# Mutating a minibinder against chorismate mutase

The target was chorismate mutase from the Terrabacteria group.

Target sequence: MGVRAVRGATTVEADTVEAIDKNVQELVSAMLERNSIHKDQLISILFTATPDLHAMFPAAAARALGLGDVPLMCAQELSIDGAVALCVRVMMHIEDDRARGEFHHVYLRGAVGLRDDLPD

Starting binder sequence: SARRRYLRTSRNMVKYYRKEVAGWYRKNGDEENLREVEEIMAEAEALMAKYAKGDDAAKAKIQALLKELDDHTDEVLAAQ

Computed backbone of the complex, before any changes:
Amino acid sequence: MGVRAVRGATTVEADTVEAIDKNVQELVSAMLERNSIHKDQLISILFTATPDLHAMFPAAAARALGLGDVPLMCAQELSIDGAVALCVRVMMHIEDDRARGEFHHVYLRGAVGLRDDLPD
Amino acid sequence: SARRRYLRTSRNMVKYYRKEVAGWYRKNGDEENLREVEEIMAEAEALMAKYAKGDDAAKAKIQALLKELDDHTDEVLAAQ
């Protein structure tokens, strides 16, 4: 059984519990569904939030989805000039044997420009 | 700068709404909601231009319009 990683990101319209909880649940669900990941495959989920987000821990949205038994950690995202604001990023590590290129990394809402790490 | 970051995020959010929300209404023939969403996006983009030029009051108005677009997203997702 191998270890693989899936990335994702989304944004919120405002720094509120309602917006963060809704959009992070949307993102985590999409990452699981689009990659056909069962929760028992999850090793850990890391969340980063940009410094302009204060209302809640993004990991709480994953607990609301029933992922509370999975090791979850939140960290502050780097404060880089020109970076996307109001943004939550997610890294999932999973037990899986698929080739690295078979995974679907998920970029929603204001994070659509982060897909593929293309130059501006 | 915080202005550039907010503009980049807000523009990307409008790009998302245009593709996923307006696109859904167009695909499904919902002309009334399509017109409403297109008007909201056009107003938001005009305010973004003002904000880019230093009109700081425009930011709160942009946020309100993005919330309206987010409500439409909820309706589209519920309909799928």

All structures and binding effects described here were computed rather than measured.

## Round 1: M13N+T73D

Predicted binding under M13N+T73D was severely impaired, so the starting design remained the reference, the best design so far. In it, binder Met13 in helix 1 lay against target Glu13 and Gly110, while binder Thr73 in helix 3 grazed target Arg109. The variant could not be placed reliably. Shortening Met13 may have cost packing, but the two mutations were not tested separately.

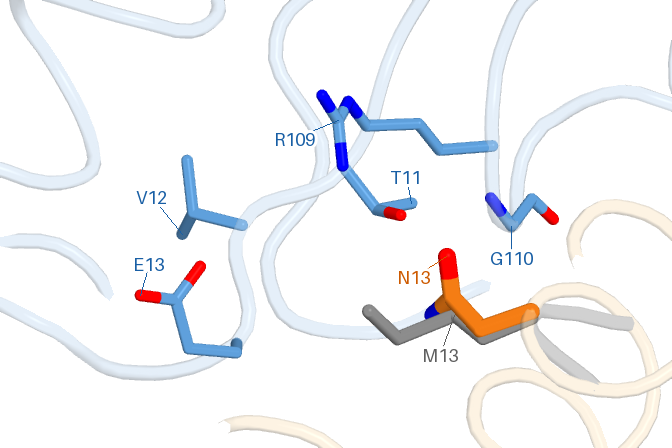
M13N laid onto the reference pose near target Glu13 and Gly110, with the old side chain gray, the new one orange and target residues blue. Each close-up shows one of several predicted models, with close polar atoms joined by dashes; some don't hold up in repeat predictions, and the text doesn't count them.

## Round 2: T9I+K67Y

The modelled interface for T9I+K67Y was likely worse than that of the reference. Binder Thr9 in helix 1 had nestled against target Thr11, Val84 and Ala85, hydrogen bonding to the Ala85 backbone. Binder Lys67 in helix 3 had only brushed target Glu13. Isoleucine lacks threonine's hydroxyl, a plausible cost, although no dependable pose emerged to support this.

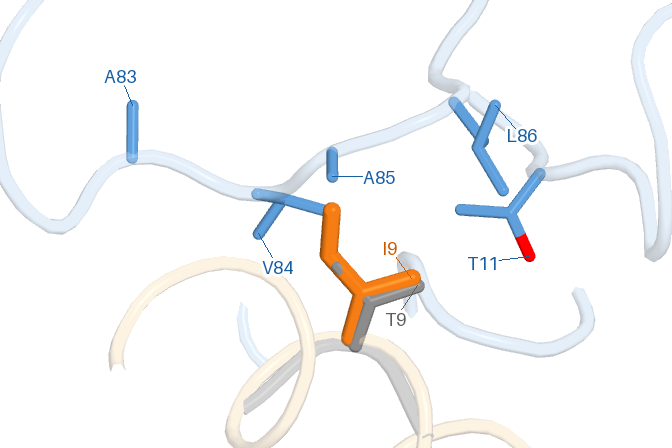
T9I laid onto the reference pose near target Thr11, Val84 and Ala85.

## Round 3: T73Y

T73Y was predicted to strengthen binding greatly, and the variant became the reference. Where threonine had scarcely reached target Arg109, binder Tyr73 packed against it and hydrogen bonded to target Glu26. Tyrosine probably suited this site because its ring can lie along an arginine while its hydroxyl reaches a carboxylate. Binder Arg8 and Met13 also gained packing, on target Val84 and Val12 respectively.

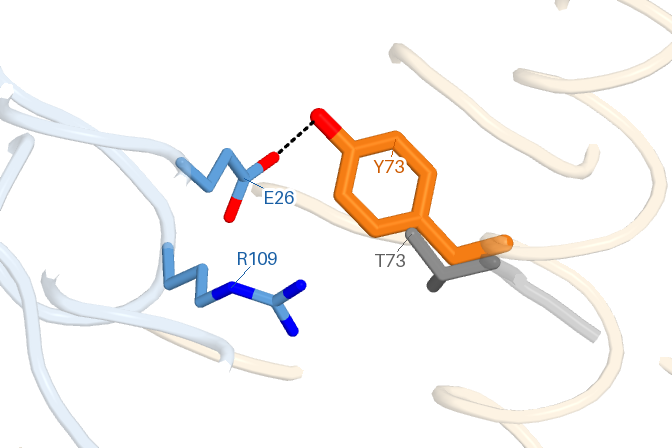
T73Y beside target Glu26 and Arg109.

## Round 4: D71E

Predicted binding under D71E was essentially preserved, and the reference stayed. Neither aspartate nor glutamate at this helix 3 position made lasting contact with the target, so lengthening the side chain at the same charge probably mattered little.

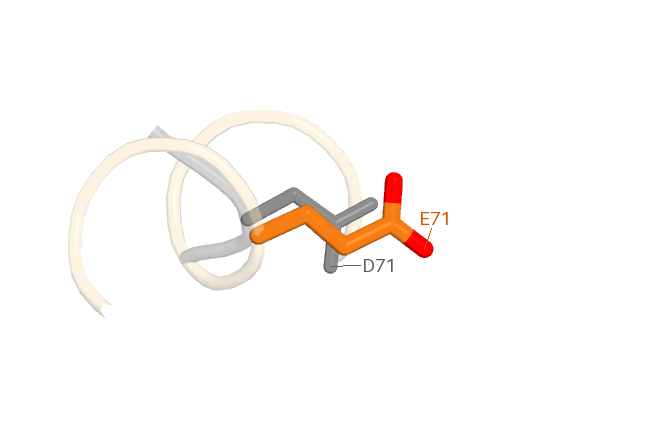
D71E, with no target residue near enough to draw.

## Round 5: S1N

The computed interface for S1N was likely about equal to that of the reference, and the mutation was not kept. Binder Ser1, in the loop at the start of the chain, had formed a backbone hydrogen bond to target Asp81, which Asn1 merely grazed. That bond appeared dispensable.

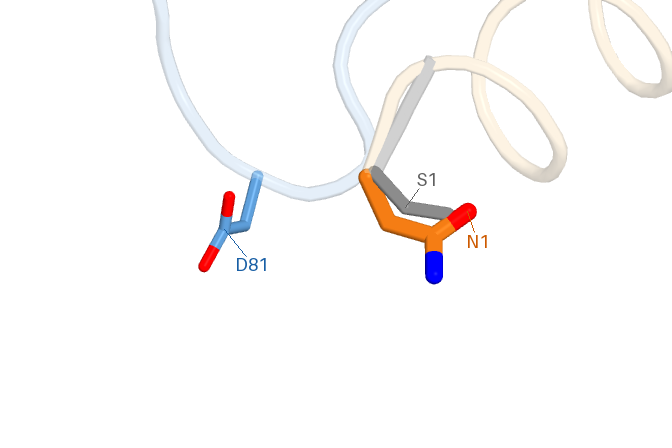
S1N beside target Asp81.

## Round 6: S1H+K67N

S1H+K67N was predicted to weaken binding sharply and was discarded. In the reference, binder Ser1 bonded to target Asp81, and binder Lys67 sat near the similarly charged target Lys22. Removing that repulsion might have seemed helpful, but the variant had no reliable pose, and the old contacts did not explain the loss.

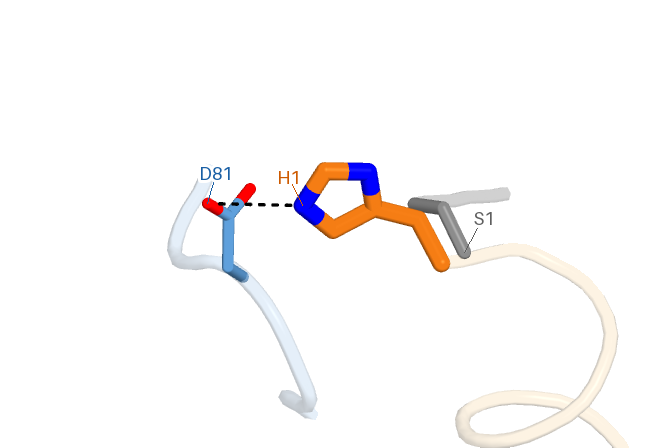
S1H beside target Asp81.

## Round 7: R4K

Modelled binding under R4K was roughly preserved, leaving the reference in place. Binder Arg4 in helix 1 had formed a salt bridge with target Asp81, whereas Lys4 kept the charge without any persistent contact. As in round 5, an interaction with Asp81 seemed to contribute little.

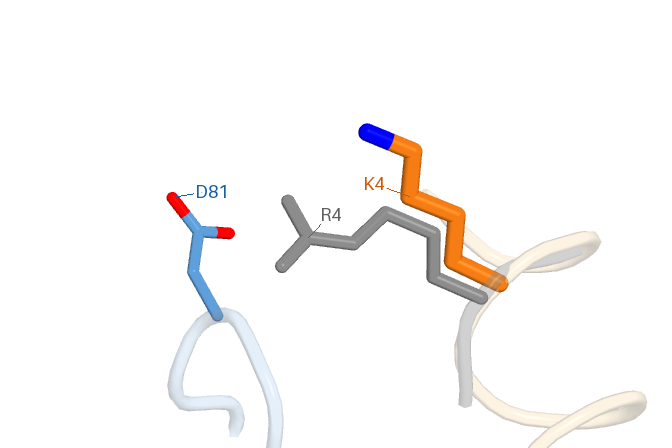
R4K beside target Asp81.

## Round 8: M13Y+H72F

The predicted interface for M13Y+H72F was likely worse than that of the reference, which was retained. Binder Met13 had rested on target Val12 and Glu13. Tyr13 extended that packing to target Thr11, Arg109 and Gly110, and hydrogen bonded to Thr11 and to the backbone from Thr11 to Glu13. Binder position 72 in helix 3 held no steady contact before or after.

The richer contacts did not account for the decline. Burying a hydroxyl carries a cost, and Phe72 might have disturbed the binder itself, but both explanations remained conjecture.

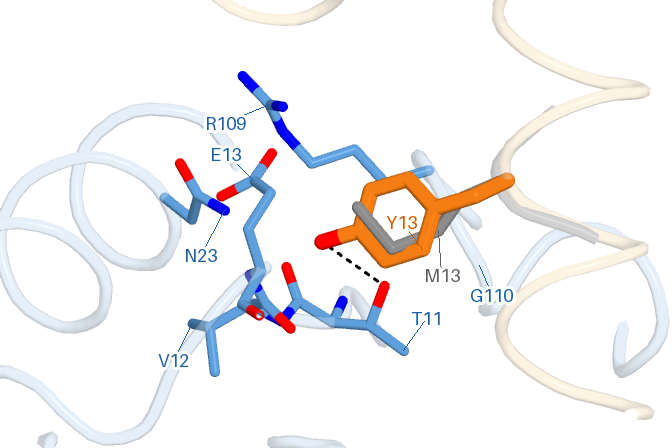
M13Y among target Thr11, Val12, Glu13, Arg109 and Gly110.

## Round 9: T9Y+Y16F

In the calculations, T9Y+Y16F weakened binding greatly, and it was set aside. Binder Tyr9 still touched target Thr11 but lost threonine's packing and backbone hydrogen bond at target Ala85. Binder Arg5 and Tyr6 also lost their packing on target Ala83 and Leu86 respectively. Farther along helix 1, Phe16 lay against target Leu108, Arg109 and Val112 just as Tyr16 had. This suggested, without proving, that tyrosine was too bulky for position 9.

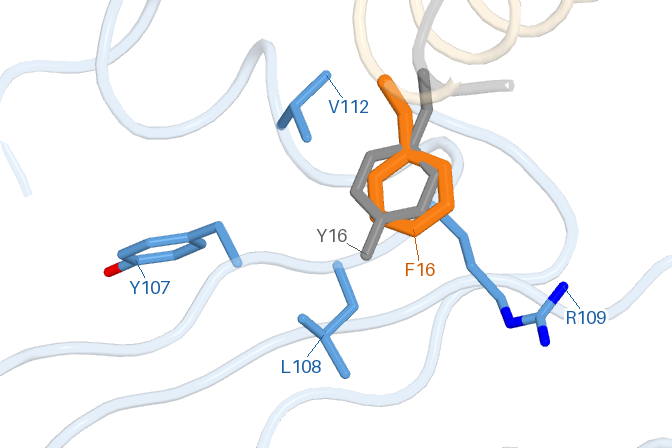
Y16F against target Leu108, Arg109 and Val112.

## Round 10: R5I+D70W

Predicted binding under R5I+D70W was heavily impaired, and neither mutation was kept. Binder Arg5 in helix 1 had contacted target Ala83 and Ala85, whereas Ile5 contacted Val84 and Ala85. In helix 3, binder Asp70 had formed salt bridges with target Lys22 and Arg109, despite lying near target Glu13. Trp70 instead spread over target Glu13, Glu18, Ala19 and Lys22 and hydrogen bonded to Asn23. A large ring may have been a poor substitute for charge pairing on this polar surface, though Ile5 could also have contributed.

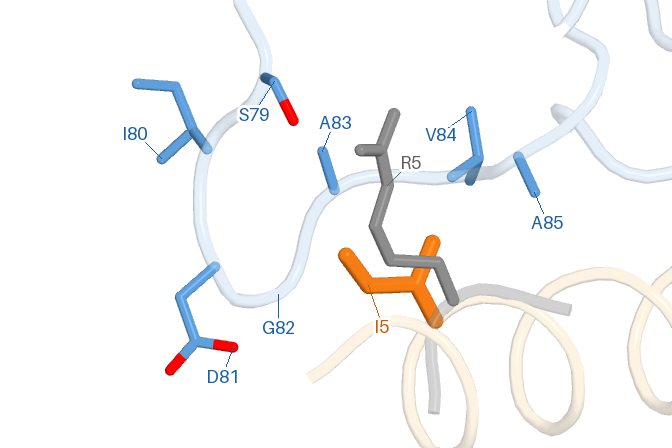
R5I beside the target loop from Ser79 to Ala85.

## Round 11: R8K+Y16G

The modelled interface for R8K+Y16G was likely far worse than that of the reference. Binder Arg8 in helix 1 had hydrogen bonded to the backbone of target Gly82 and leaned on Val84, while binder Tyr16 had covered target Leu108, Arg109 and Val112. No trustworthy pose emerged. Glycine removes the ring and tends to destabilize helices, and lysine has less reach than arginine, so either could have hurt.

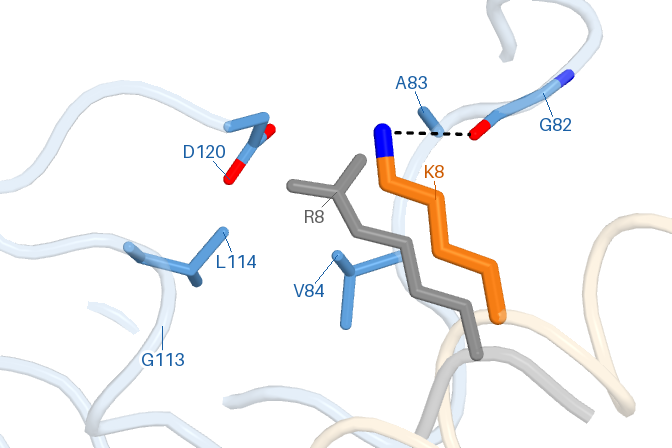
R8K near target Gly82, Ala83 and Val84.

## Round 12: D74Q

D74Q was predicted to strengthen binding and joined T73Y in the reference. Binder Asp74 in helix 3 had formed a salt bridge with target Lys22, and Gln74 packed against that lysine instead. New packing also appeared between binder Met13 and target Arg109, binder Asp70 and target Glu13, and binder Tyr73 and target Glu26. A longer, neutral side chain may have settled more easily on a surface carrying both charges.

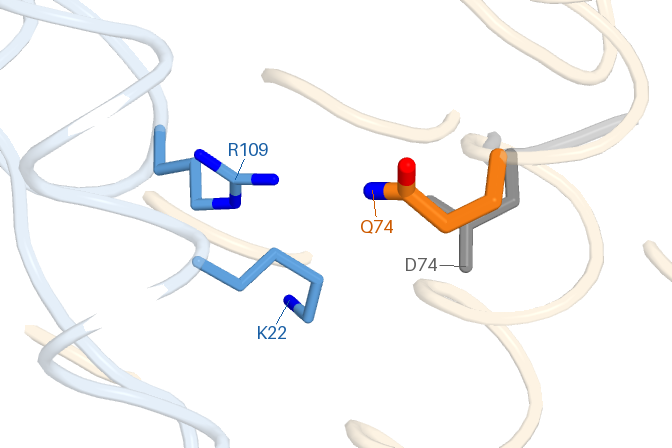
D74Q near target Lys22 and Arg109.

## Round 13: R8P+Y73F

Computed binding under R8P+Y73F was severely impaired, so the reference stood. Binder Arg8 had bonded to the target Gly82 backbone and paired with target Asp117. Binder Tyr73 had packed against target Glu26 and Arg109, hydrogen bonding to the former. The variant's placement was uncertain. Proline could have distorted helix 1, and phenylalanine lacks the hydroxyl for Glu26, but their effects could not be separated.

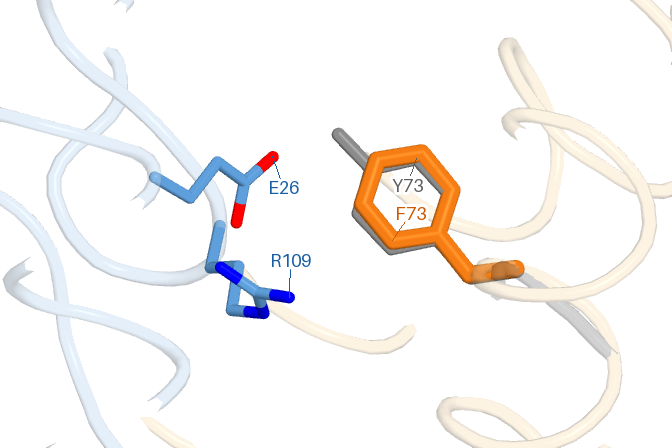
Y73F laid onto the reference pose beside target Glu26 and Arg109.

## Round 14: S1N+S10F

The predicted interface for S1N+S10F was likely better than that of the reference, and both mutations were carried forward. Binder Asn1 again gave up the backbone hydrogen bond to target Asp81. In helix 1, Ser10 had made no stable contact, while Phe10 lightly touched target Leu86. Binder Tyr6 gained packing on target Asp52 and Ala85, and binder Gln63 gained a hydrogen bond to the target Glu13 backbone.

Because S1N alone had been neutral on an earlier reference, Phe10 was the likelier contributor, perhaps by repositioning its neighbors. It was never tested alone.

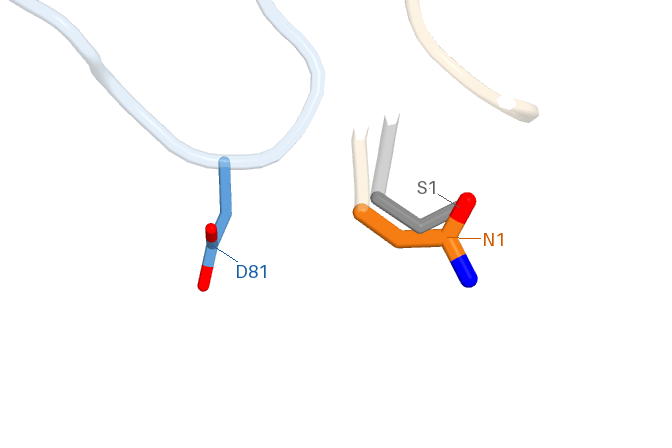
S1N next to target Asp81.

## Round 15: K67A+D70R

K67A+D70R was predicted to weaken binding and was not adopted. Binder Ala67 retained little of lysine's packing on target Glu13. Binder Arg70 exchanged the salt bridges to target Lys22 and Arg109 for ones to Glu13 and Glu18, placing its positive charge near Lys22. Binder Asn12 also lost its hydrogen bond to the target Gly110 backbone. Together with round 10, this suggested a preference for aspartate at position 70, although both rounds included another mutation.

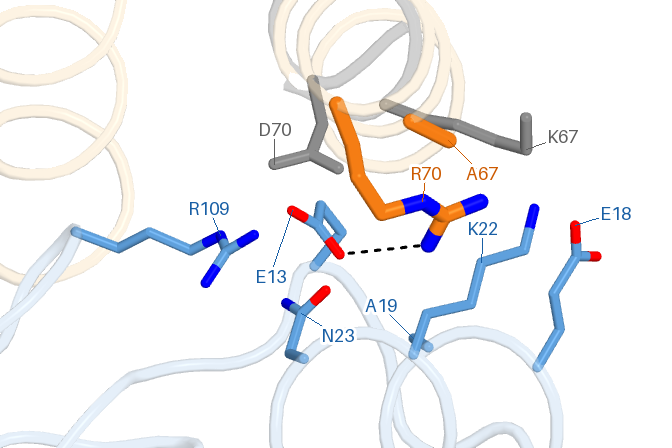
K67A and D70R near target Glu13, Glu18, Lys22 and Arg109.

## Round 16: Y16F+E36K

Predicted binding under Y16F+E36K was about preserved, and the reference was unchanged. Binder Phe16 kept tyrosine's contacts with target Leu108, Arg109 and Val112, while position 36 in helix 2 did not steadily engage the target in either form. The Tyr16 hydroxyl thus seemed unnecessary, which pointed further toward T9Y as the problem in round 9.

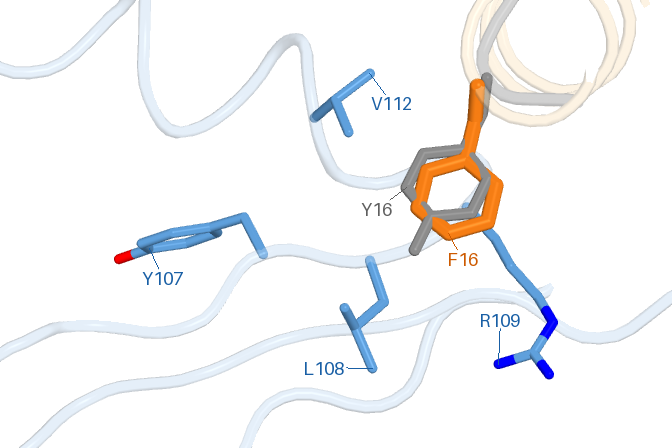
Y16F beside target Tyr107, Leu108, Arg109 and Val112.

## The final design: S1N+S10F+T73Y+D74Q

The best design came from round 14. It had a confidently modelled interface and was predicted to bind far better than the starting design.

Final sequence: NARRRYLRTFRNMVKYYRKEVAGWYRKNGDEENLREVEEIMAEAEALMAKYAKGDDAAKAKIQALLKELDDHYQEVLAAQ

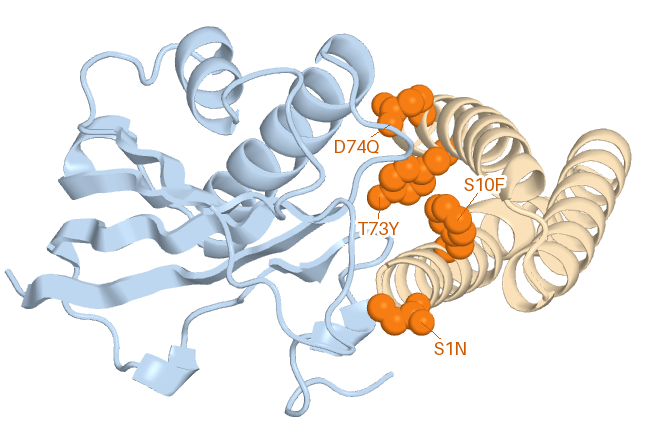
The final complex, with the target pale blue, the binder pale orange and the side chains that differ from the start as orange spheres.

## What the predictions favored

On binder helix 1, the predictions favored a small hydrogen-bonding side chain, Thr9, against target Ala85, and a flexible Met13 over target Val12, Glu13 and Arg109. Position 16 accepted either tyrosine or phenylalanine over target Leu108, Arg109 and Val112. Binder Arg8 and Asn12 supplied hydrogen bonds to the target backbone at Gly82 and Gly110, while binder Arg5 and Tyr6 combined packing with bonds to target Ser79 and Asp52. Phe10 may have helped indirectly.

On helix 3, they favored Tyr73 against target Arg109, the clearest single gain, although its bond to target Glu26 was not evident in the final model. Neutral Gln74 suited target Lys22, and acidic Asp70 bridged target Lys22 and Arg109.

The changes to avoid, all inferred from paired mutations, were bulk at position 9, asparagine or tyrosine at 13, proline or glycine within helix 1, and tryptophan or arginine at 70. Every pair that replaced Lys67 was also predicted to bind less well, so the safer choice was to keep it.